# Side-chain chemistry of a minibinder for a tetratricopeptide repeat-containing protein

The target, a tetratricopeptide repeat-containing protein, presented a helical surface on which methionine, leucine and tyrosine lay among charged and polar side chains. A 68-residue minibinder had to fit this mixed surface while paying the cost of stripping water from it. All structures and binding outcomes described here were computed, and none is an experimental observation.

Target sequence: MAQTKTVTTPTAKRSPRTLAGSLSPVADEARVQALKLYEAALKLMQDGKYEQAHTAFNSMLATAPPELGHSIRMYVNACVQQVAKGKTTFQSHEERYDYAISLLNNGHYADAREEFKAILHENDSADYAFYGLAVLSSMTGESHSCLEHLTEAIRLNAKNRIQARSDSDFQDMADDPRFTELLYPEA

Starting binder: SAEAEYHRLLRLIGSQERYIRERKEIAAMFHADYPGMSPEFREIDRAFAAQFLRDAEEELRELERQLQ

Each round made two swaps in the current lead, initially the starting binder, and only improvements were carried forward. Swapped residues always belong to the binder.

## Round 1: Tyr34 to Arg, Asp45 to Lys

Tyr34, in the binder's loop, lay against target Leu35, Glu67 and Leu68, while Asp45, in helix 2, hydrogen-bonded to target Tyr38 and Tyr75. Were the binder to take on both swaps, the predicted result would be a large loss of binding. No reliable pose emerged, though lysine probably could not replace aspartate as a hydrogen-bond acceptor.

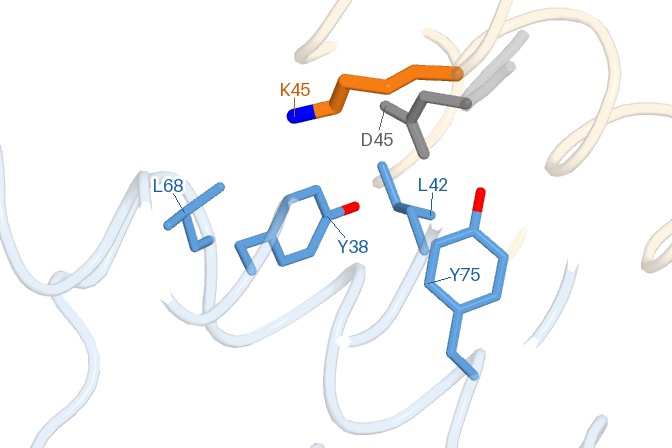
Asp45 to Lys near target Tyr38 and Tyr75, with the old side chain gray, the new one orange and target residues blue. Each close-up shows one of several predicted models, with close polar atoms joined by dashes; a bond that most other predictions lack is treated as absent in the text.

## Round 2: Arg23 to Tyr, Asp45 to Tyr

Arg23, in helix 1, rested on target Met74, and Asp45 bridged the two target tyrosines. What these swaps produced was essentially unaltered predicted binding. In a shifted pose, Tyr45 met target Tyr38, Leu42 and Tyr75, while Tyr23 hydrogen-bonded to Tyr75, perhaps compensating for the missing aspartate.

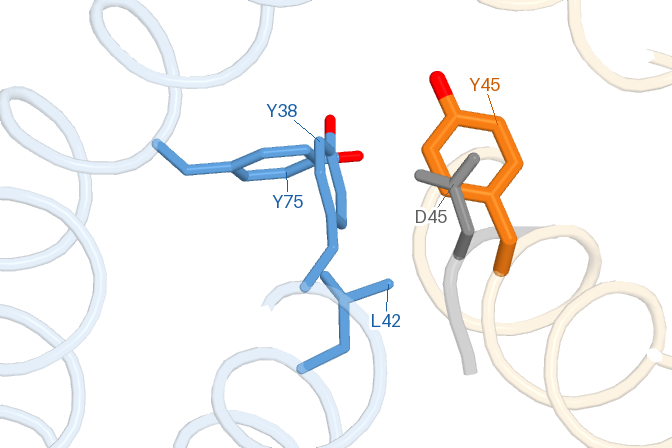
Asp45 to Tyr, with target Tyr38, Leu42 and Tyr75.

## Round 3: Leu12 to Ala, Phe52 to Ile

Leu12, in helix 1, had no lasting contact, whereas Phe52, in helix 2, covered target Met45, Tyr75, Ala78 and Gln82. The variant was predicted to perform on par with the current lead. The pose shifted and Ile52 retained Tyr75 and Ala78, suggesting that a smaller hydrophobic group sufficed.

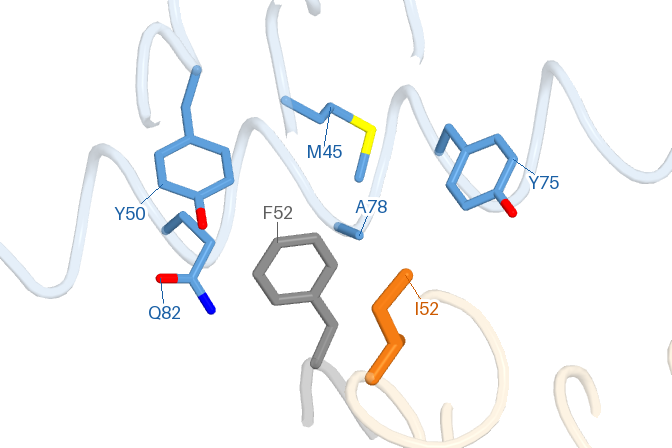
Phe52 to Ile, with target Met45, Tyr75 and Ala78.

## Round 4: Ala49 to Pro, Phe52 to Ser

Ala49 grazed target Tyr75, one helical turn from Phe52 and its patch around target Ala78. With both swaps, the expected result was little change in binding. The binder docked differently, with both new residues just brushing target Gln46. These contacts did not explain the tolerance, particularly as proline usually disrupts helices.

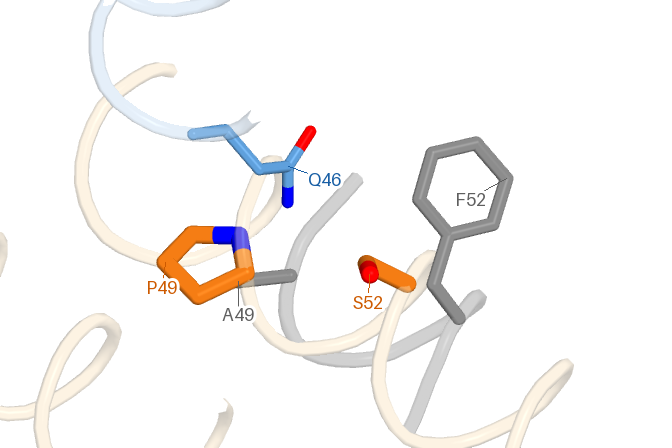
Phe52 to Ser and Ala49 to Pro, with target Gln46.

## Round 5: Arg11 to Gln, Phe52 to Gln

Arg11, in helix 1, had no regular partner, while Phe52 lay over target Met45 and Tyr75. What the pair produced was weaker predicted binding. The variant could not be placed reliably, but a polar amide may have suited that largely nonpolar patch poorly.

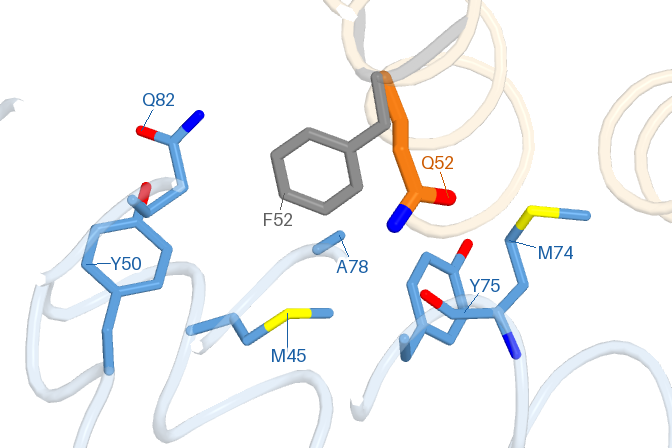
Phe52 to Gln, with target Met45, Tyr75 and Ala78.

## Round 6: Ile44 to Ala, Asp45 to Thr

In helix 2, Ile44 touched target Gln46 and Asp45 held target Tyr38 and Tyr75. The modelled variant performed worse than the current lead. Its pose was uncertain, although threonine, neutral and branched near the backbone, plausibly failed to bridge the tyrosines.

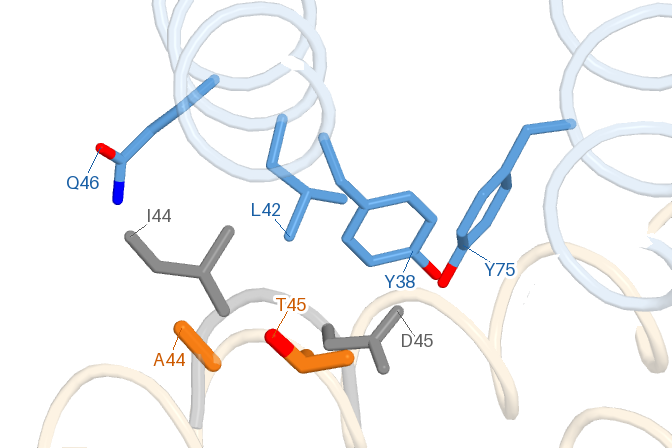
Asp45 to Thr and Ile44 to Ala, with target Tyr38, Gln46 and Tyr75.

## Round 7: Arg11 to Asn, Phe48 to Ile

Arg11 lacked a steady partner, and Phe48, in helix 2, contacted target Met45, Gln46 and Tyr75. Were the binder to adopt these swaps, predicted binding would hardly change. Ile48 kept the same partners despite a shift in pose, so an aromatic ring seemed dispensable.

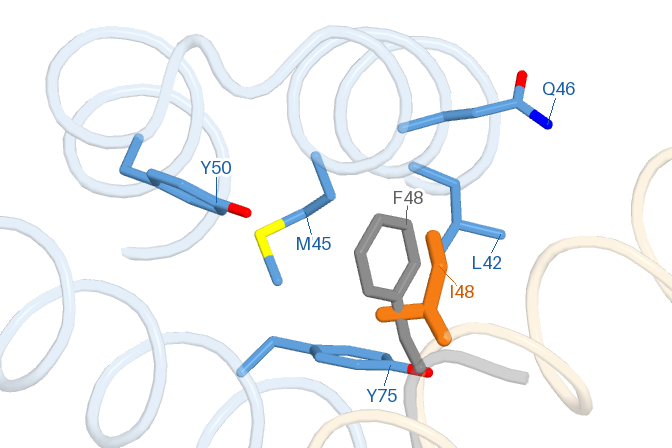
Phe48 to Ile, with target Met45, Gln46 and Tyr75.

## Round 8: Tyr34 to Ile, Ile44 to Gln

Tyr34 spanned target Leu35, Glu67 and Leu68, and Ile44 leaned on target Gln46. What the swaps produced was weaker computed binding. No dependable pose was found; isoleucine may have lacked the reach of the tyrosine ring.

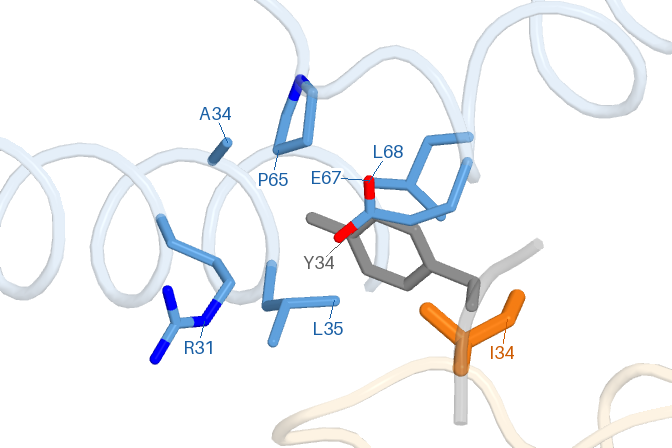
Tyr34 to Ile, with target Leu35, Glu67 and Leu68.

## Round 9: Met37 to Lys, Ala49 to Phe

The loop residue Met37 nestled against target Leu35 and Tyr38, and Ala49 skimmed target Tyr75. Against the target, this variant was predicted to perform worse than the current lead. With the pose unresolved, either a buried charge or crowding by the new ring could have been responsible.

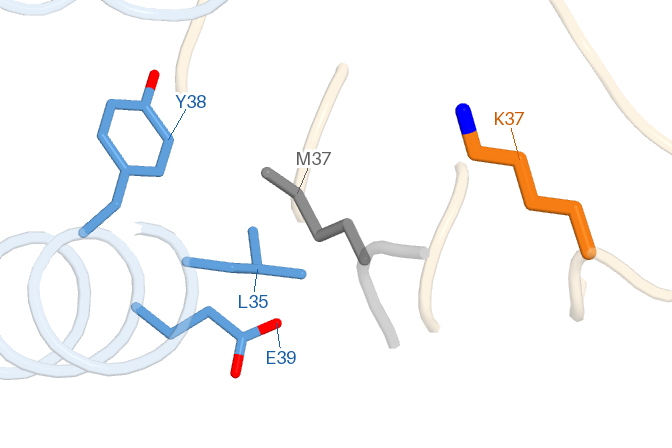
Met37 to Lys, with target Leu35, Tyr38 and Glu39.

## Round 10: Ile26 to Glu, Leu53 to Ile

Ile26, in helix 1, touched target His70 and Met74, while Leu53, in helix 2, made no consistent contact. With both swaps, the predicted result was a large improvement in binding, and the variant became the current lead. Glu26 lay against target Arg73 and Met74, Ile53 reached Met74, and binder Gln16 gained a hydrogen bond to target Gln81. An acid beside arginine and fuller burial of the methionine may both have helped.

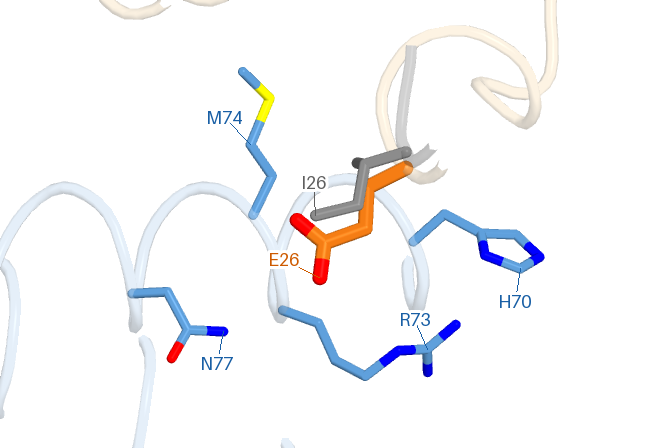
Ile26 to Glu, with target His70, Arg73 and Met74.

## Round 11: Glu5 to Met, Arg18 to Lys

Neither of these helix 1 residues engaged the target steadily. What their replacement produced was practically unaltered predicted binding. The new side chains were equally uninvolved, which probably explained the result.

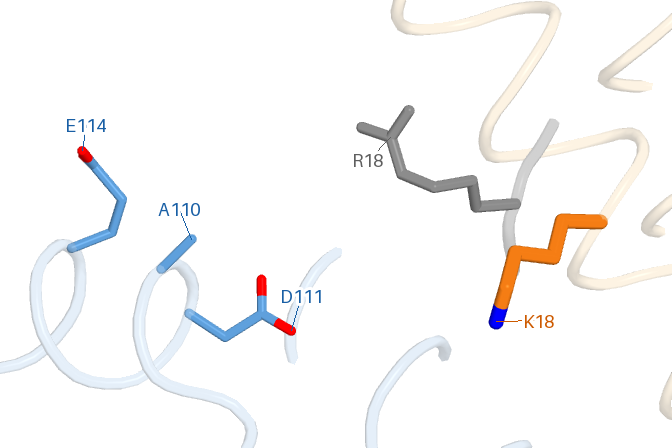
Arg18 to Lys, with target Ala110, Asp111 and Glu114.

## Round 12: Glu5 to His, Gln16 to Leu

Glu5 had no stable partner, whereas Gln16, further along helix 1, hydrogen-bonded to target Gln81. The modelled variant performed far worse than the current lead. Neither new residue held a contact, the pose moved, and binder Glu26 left target Arg73. Since position 5 had tolerated methionine, losing the glutamine's hydrogen bond was the likelier cause.

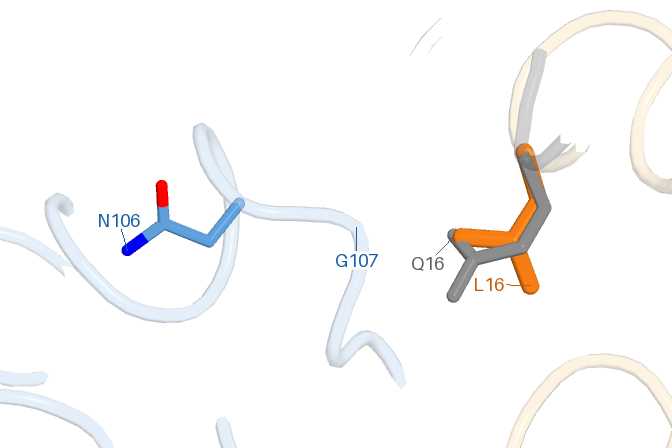
Gln16 to Leu, with target Asn106 and Gly107.

## Round 13: Arg23 to Gln, Ile44 to Ser

Arg23 now lay along target Met74 and Asn77, and Ile44 against target Leu42. On taking these swaps, the binder showed a large gain in predicted binding and became the current lead. Gln23 hydrogen-bonded to Asn77 and the backbone of Met74, while Ser44 had no steady contact. Binder Glu26 gained a hydrogen bond to target His70 and a salt bridge with Arg73. Removing a bulky positive neighbor may have allowed this network to form, although the swaps were not tested separately.

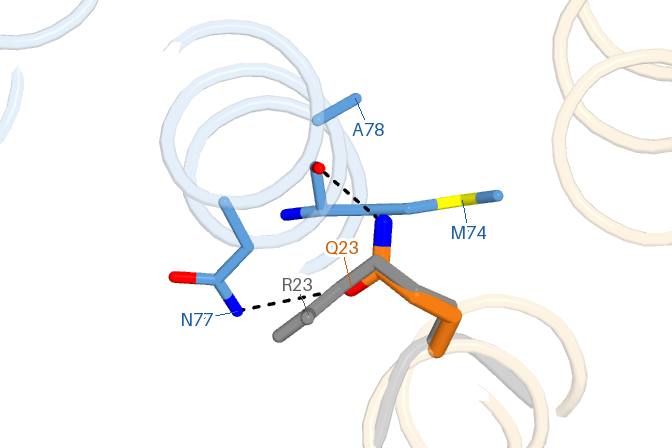
Arg23 to Gln, with target Met74, Asn77 and Ala78.

## Round 14: Phe48 to Asp, Phe52 to Leu

Phe48 covered target Leu42, Met45, Gln46 and Tyr75, and Phe52 met target Met45, Tyr50, Ala78 and Gln82. What the swaps produced was much weaker predicted binding. In a shifted pose, Asp48 scarcely reached Tyr75, while Leu52 rested on Tyr75 and Ala78. The likely fault was a charge facing a hydrophobic patch, since isoleucine had been tolerated at either position.

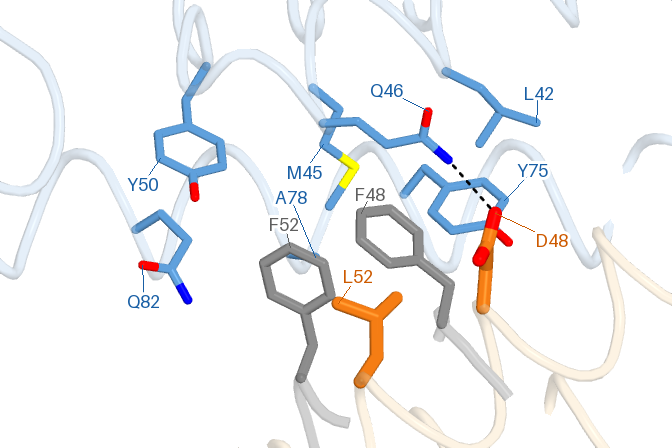
Phe48 to Asp and Phe52 to Leu, with target Leu42, Met45, Tyr75 and Ala78.

## Round 15: Phe41 to Glu, Asp45 to Asn

Phe41, in helix 2, sat on target Tyr38, Glu39 and Leu42, beside the hydrogen bonds from Asp45 to the target tyrosines. The variant was predicted to perform far worse than the current lead. Glu41 approached the like-charged Glu39, and Asn45 kept only a backbone hydrogen bond to target Tyr75. Repulsion and lost bonds probably both contributed.

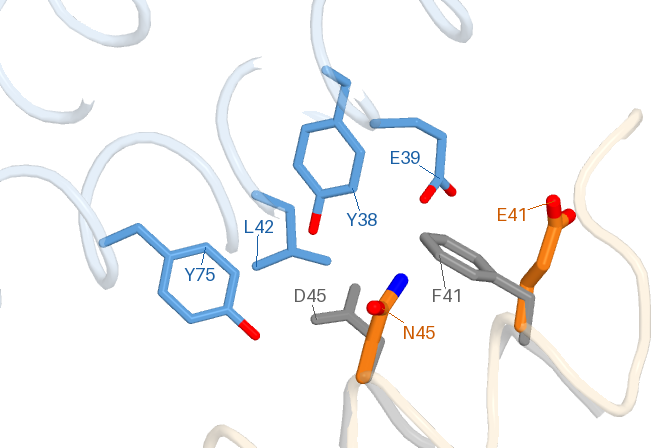
Asp45 to Asn and Phe41 to Glu, with target Tyr38, Glu39 and Tyr75.

## Round 16: Ser1 to Lys, Phe48 to Ile

The terminal Ser1 made no lasting contact, while Phe48 occupied the patch around target Leu42 and Met45. Were the binder to accept both swaps, the expected result would be about the same binding. Ile48 retained target Leu42, Gln46 and Tyr75, again suggesting that hydrophobicity mattered more than the ring.

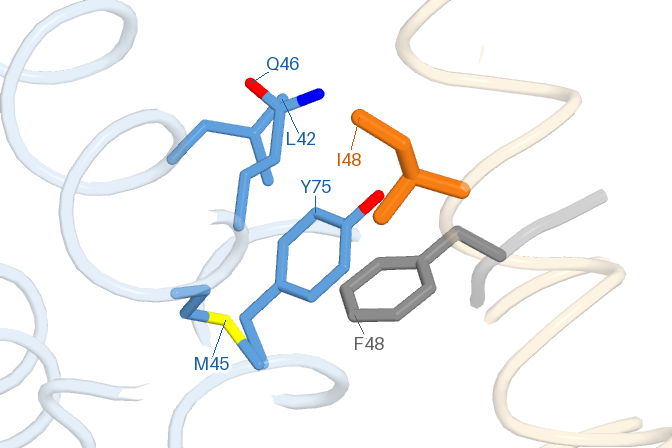
Phe48 to Ile, with target Leu42, Met45, Gln46 and Tyr75.

## Round 17: Gln16 to His, Asp45 to Phe

Gln16 hydrogen-bonded to target Gln81, and Asp45 to target Tyr38 and Tyr75. What these swaps produced was far weaker computed binding. No trustworthy pose remained. Phenylalanine's side chain cannot reproduce the aspartate's hydrogen bonds, and histidine may also have disturbed the link to Gln81.

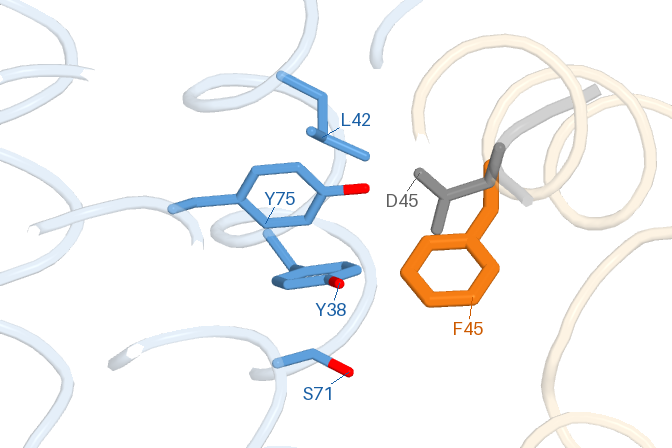
Asp45 to Phe, with target Tyr38, Leu42 and Tyr75.

## Round 18: Phe30 to His, Phe52 to Leu

Phe30, in the loop, touched target Ser71, Met74 and Tyr75, while Phe52 lay on target Met45, Tyr50, Ala78 and Gln82. The variant was predicted to perform better than the current lead, and replaced it. His30 hydrogen-bonded to Ser71, and Leu52 settled on Met45 and Tyr75. A polar ring plausibly suited the serine hydroxyl, though the leucine may have shared the credit.

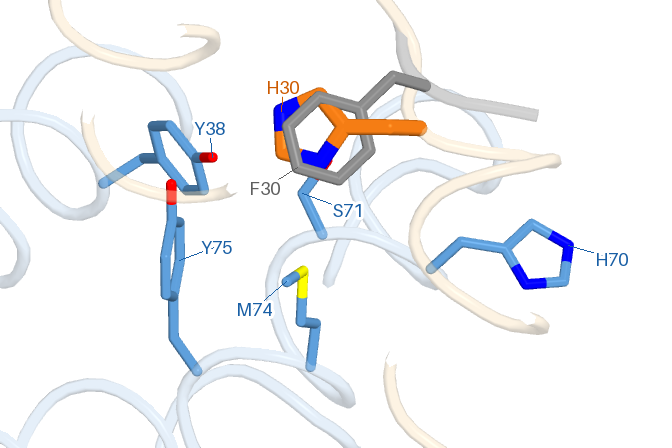
Phe30 to His, with target Ser71, Met74 and Tyr75.

## The resulting design and the target's preferences

The best design was that of round 18, predicted to bind far better than the start. It carried Arg23 to Gln, Ile26 to Glu, Phe30 to His, Ile44 to Ser, Phe52 to Leu and Leu53 to Ile.

Final binder: SAEAEYHRLLRLIGSQERYIREQKEEAAMHHADYPGMSPEFRESDRAFAAQLIRDAEEELRELERQLQ

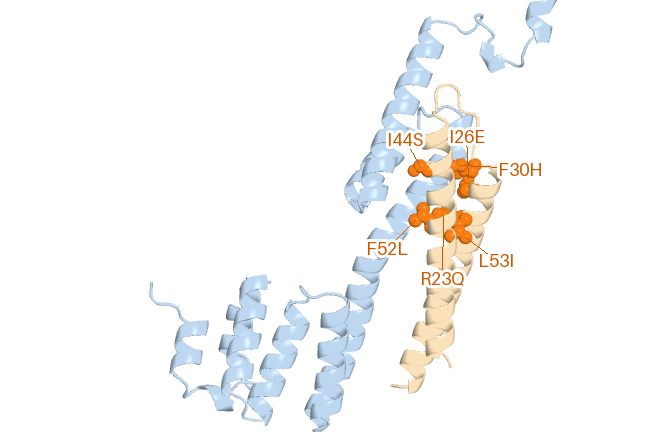
The final complex, with the target pale blue, the binder pale orange and side chains that differ from the start as orange spheres.

The predictions favored a hydrophobic strip on the binder: Tyr34 and Met37 over target Leu35, Phe41 over Tyr38 and Leu42, and nonpolar residues at 48 and 52, not necessarily aromatic, over Met45 and Tyr75. Binder Ala27, Ala49 and Ile53 surrounded target Met74. Alongside this packing, they favored matched polar groups, with binder Asp45 facing Tyr38 and Tyr75, Gln16 facing Gln81, Gln23 facing Asn77, Glu26 facing His70 and Arg73, and His30 facing Ser71.

Because swaps came in pairs, preferences at single positions remained inferences. Within that limit, the predictions argued against arginine or isoleucine at 34, lysine at 37, acids at 41 or 48, a bulky ring at 49 and glutamine at 52. They also disfavored replacing Gln16 or Asp45, the latter being spared a penalty only when tyrosines entered at 23 and 45 together.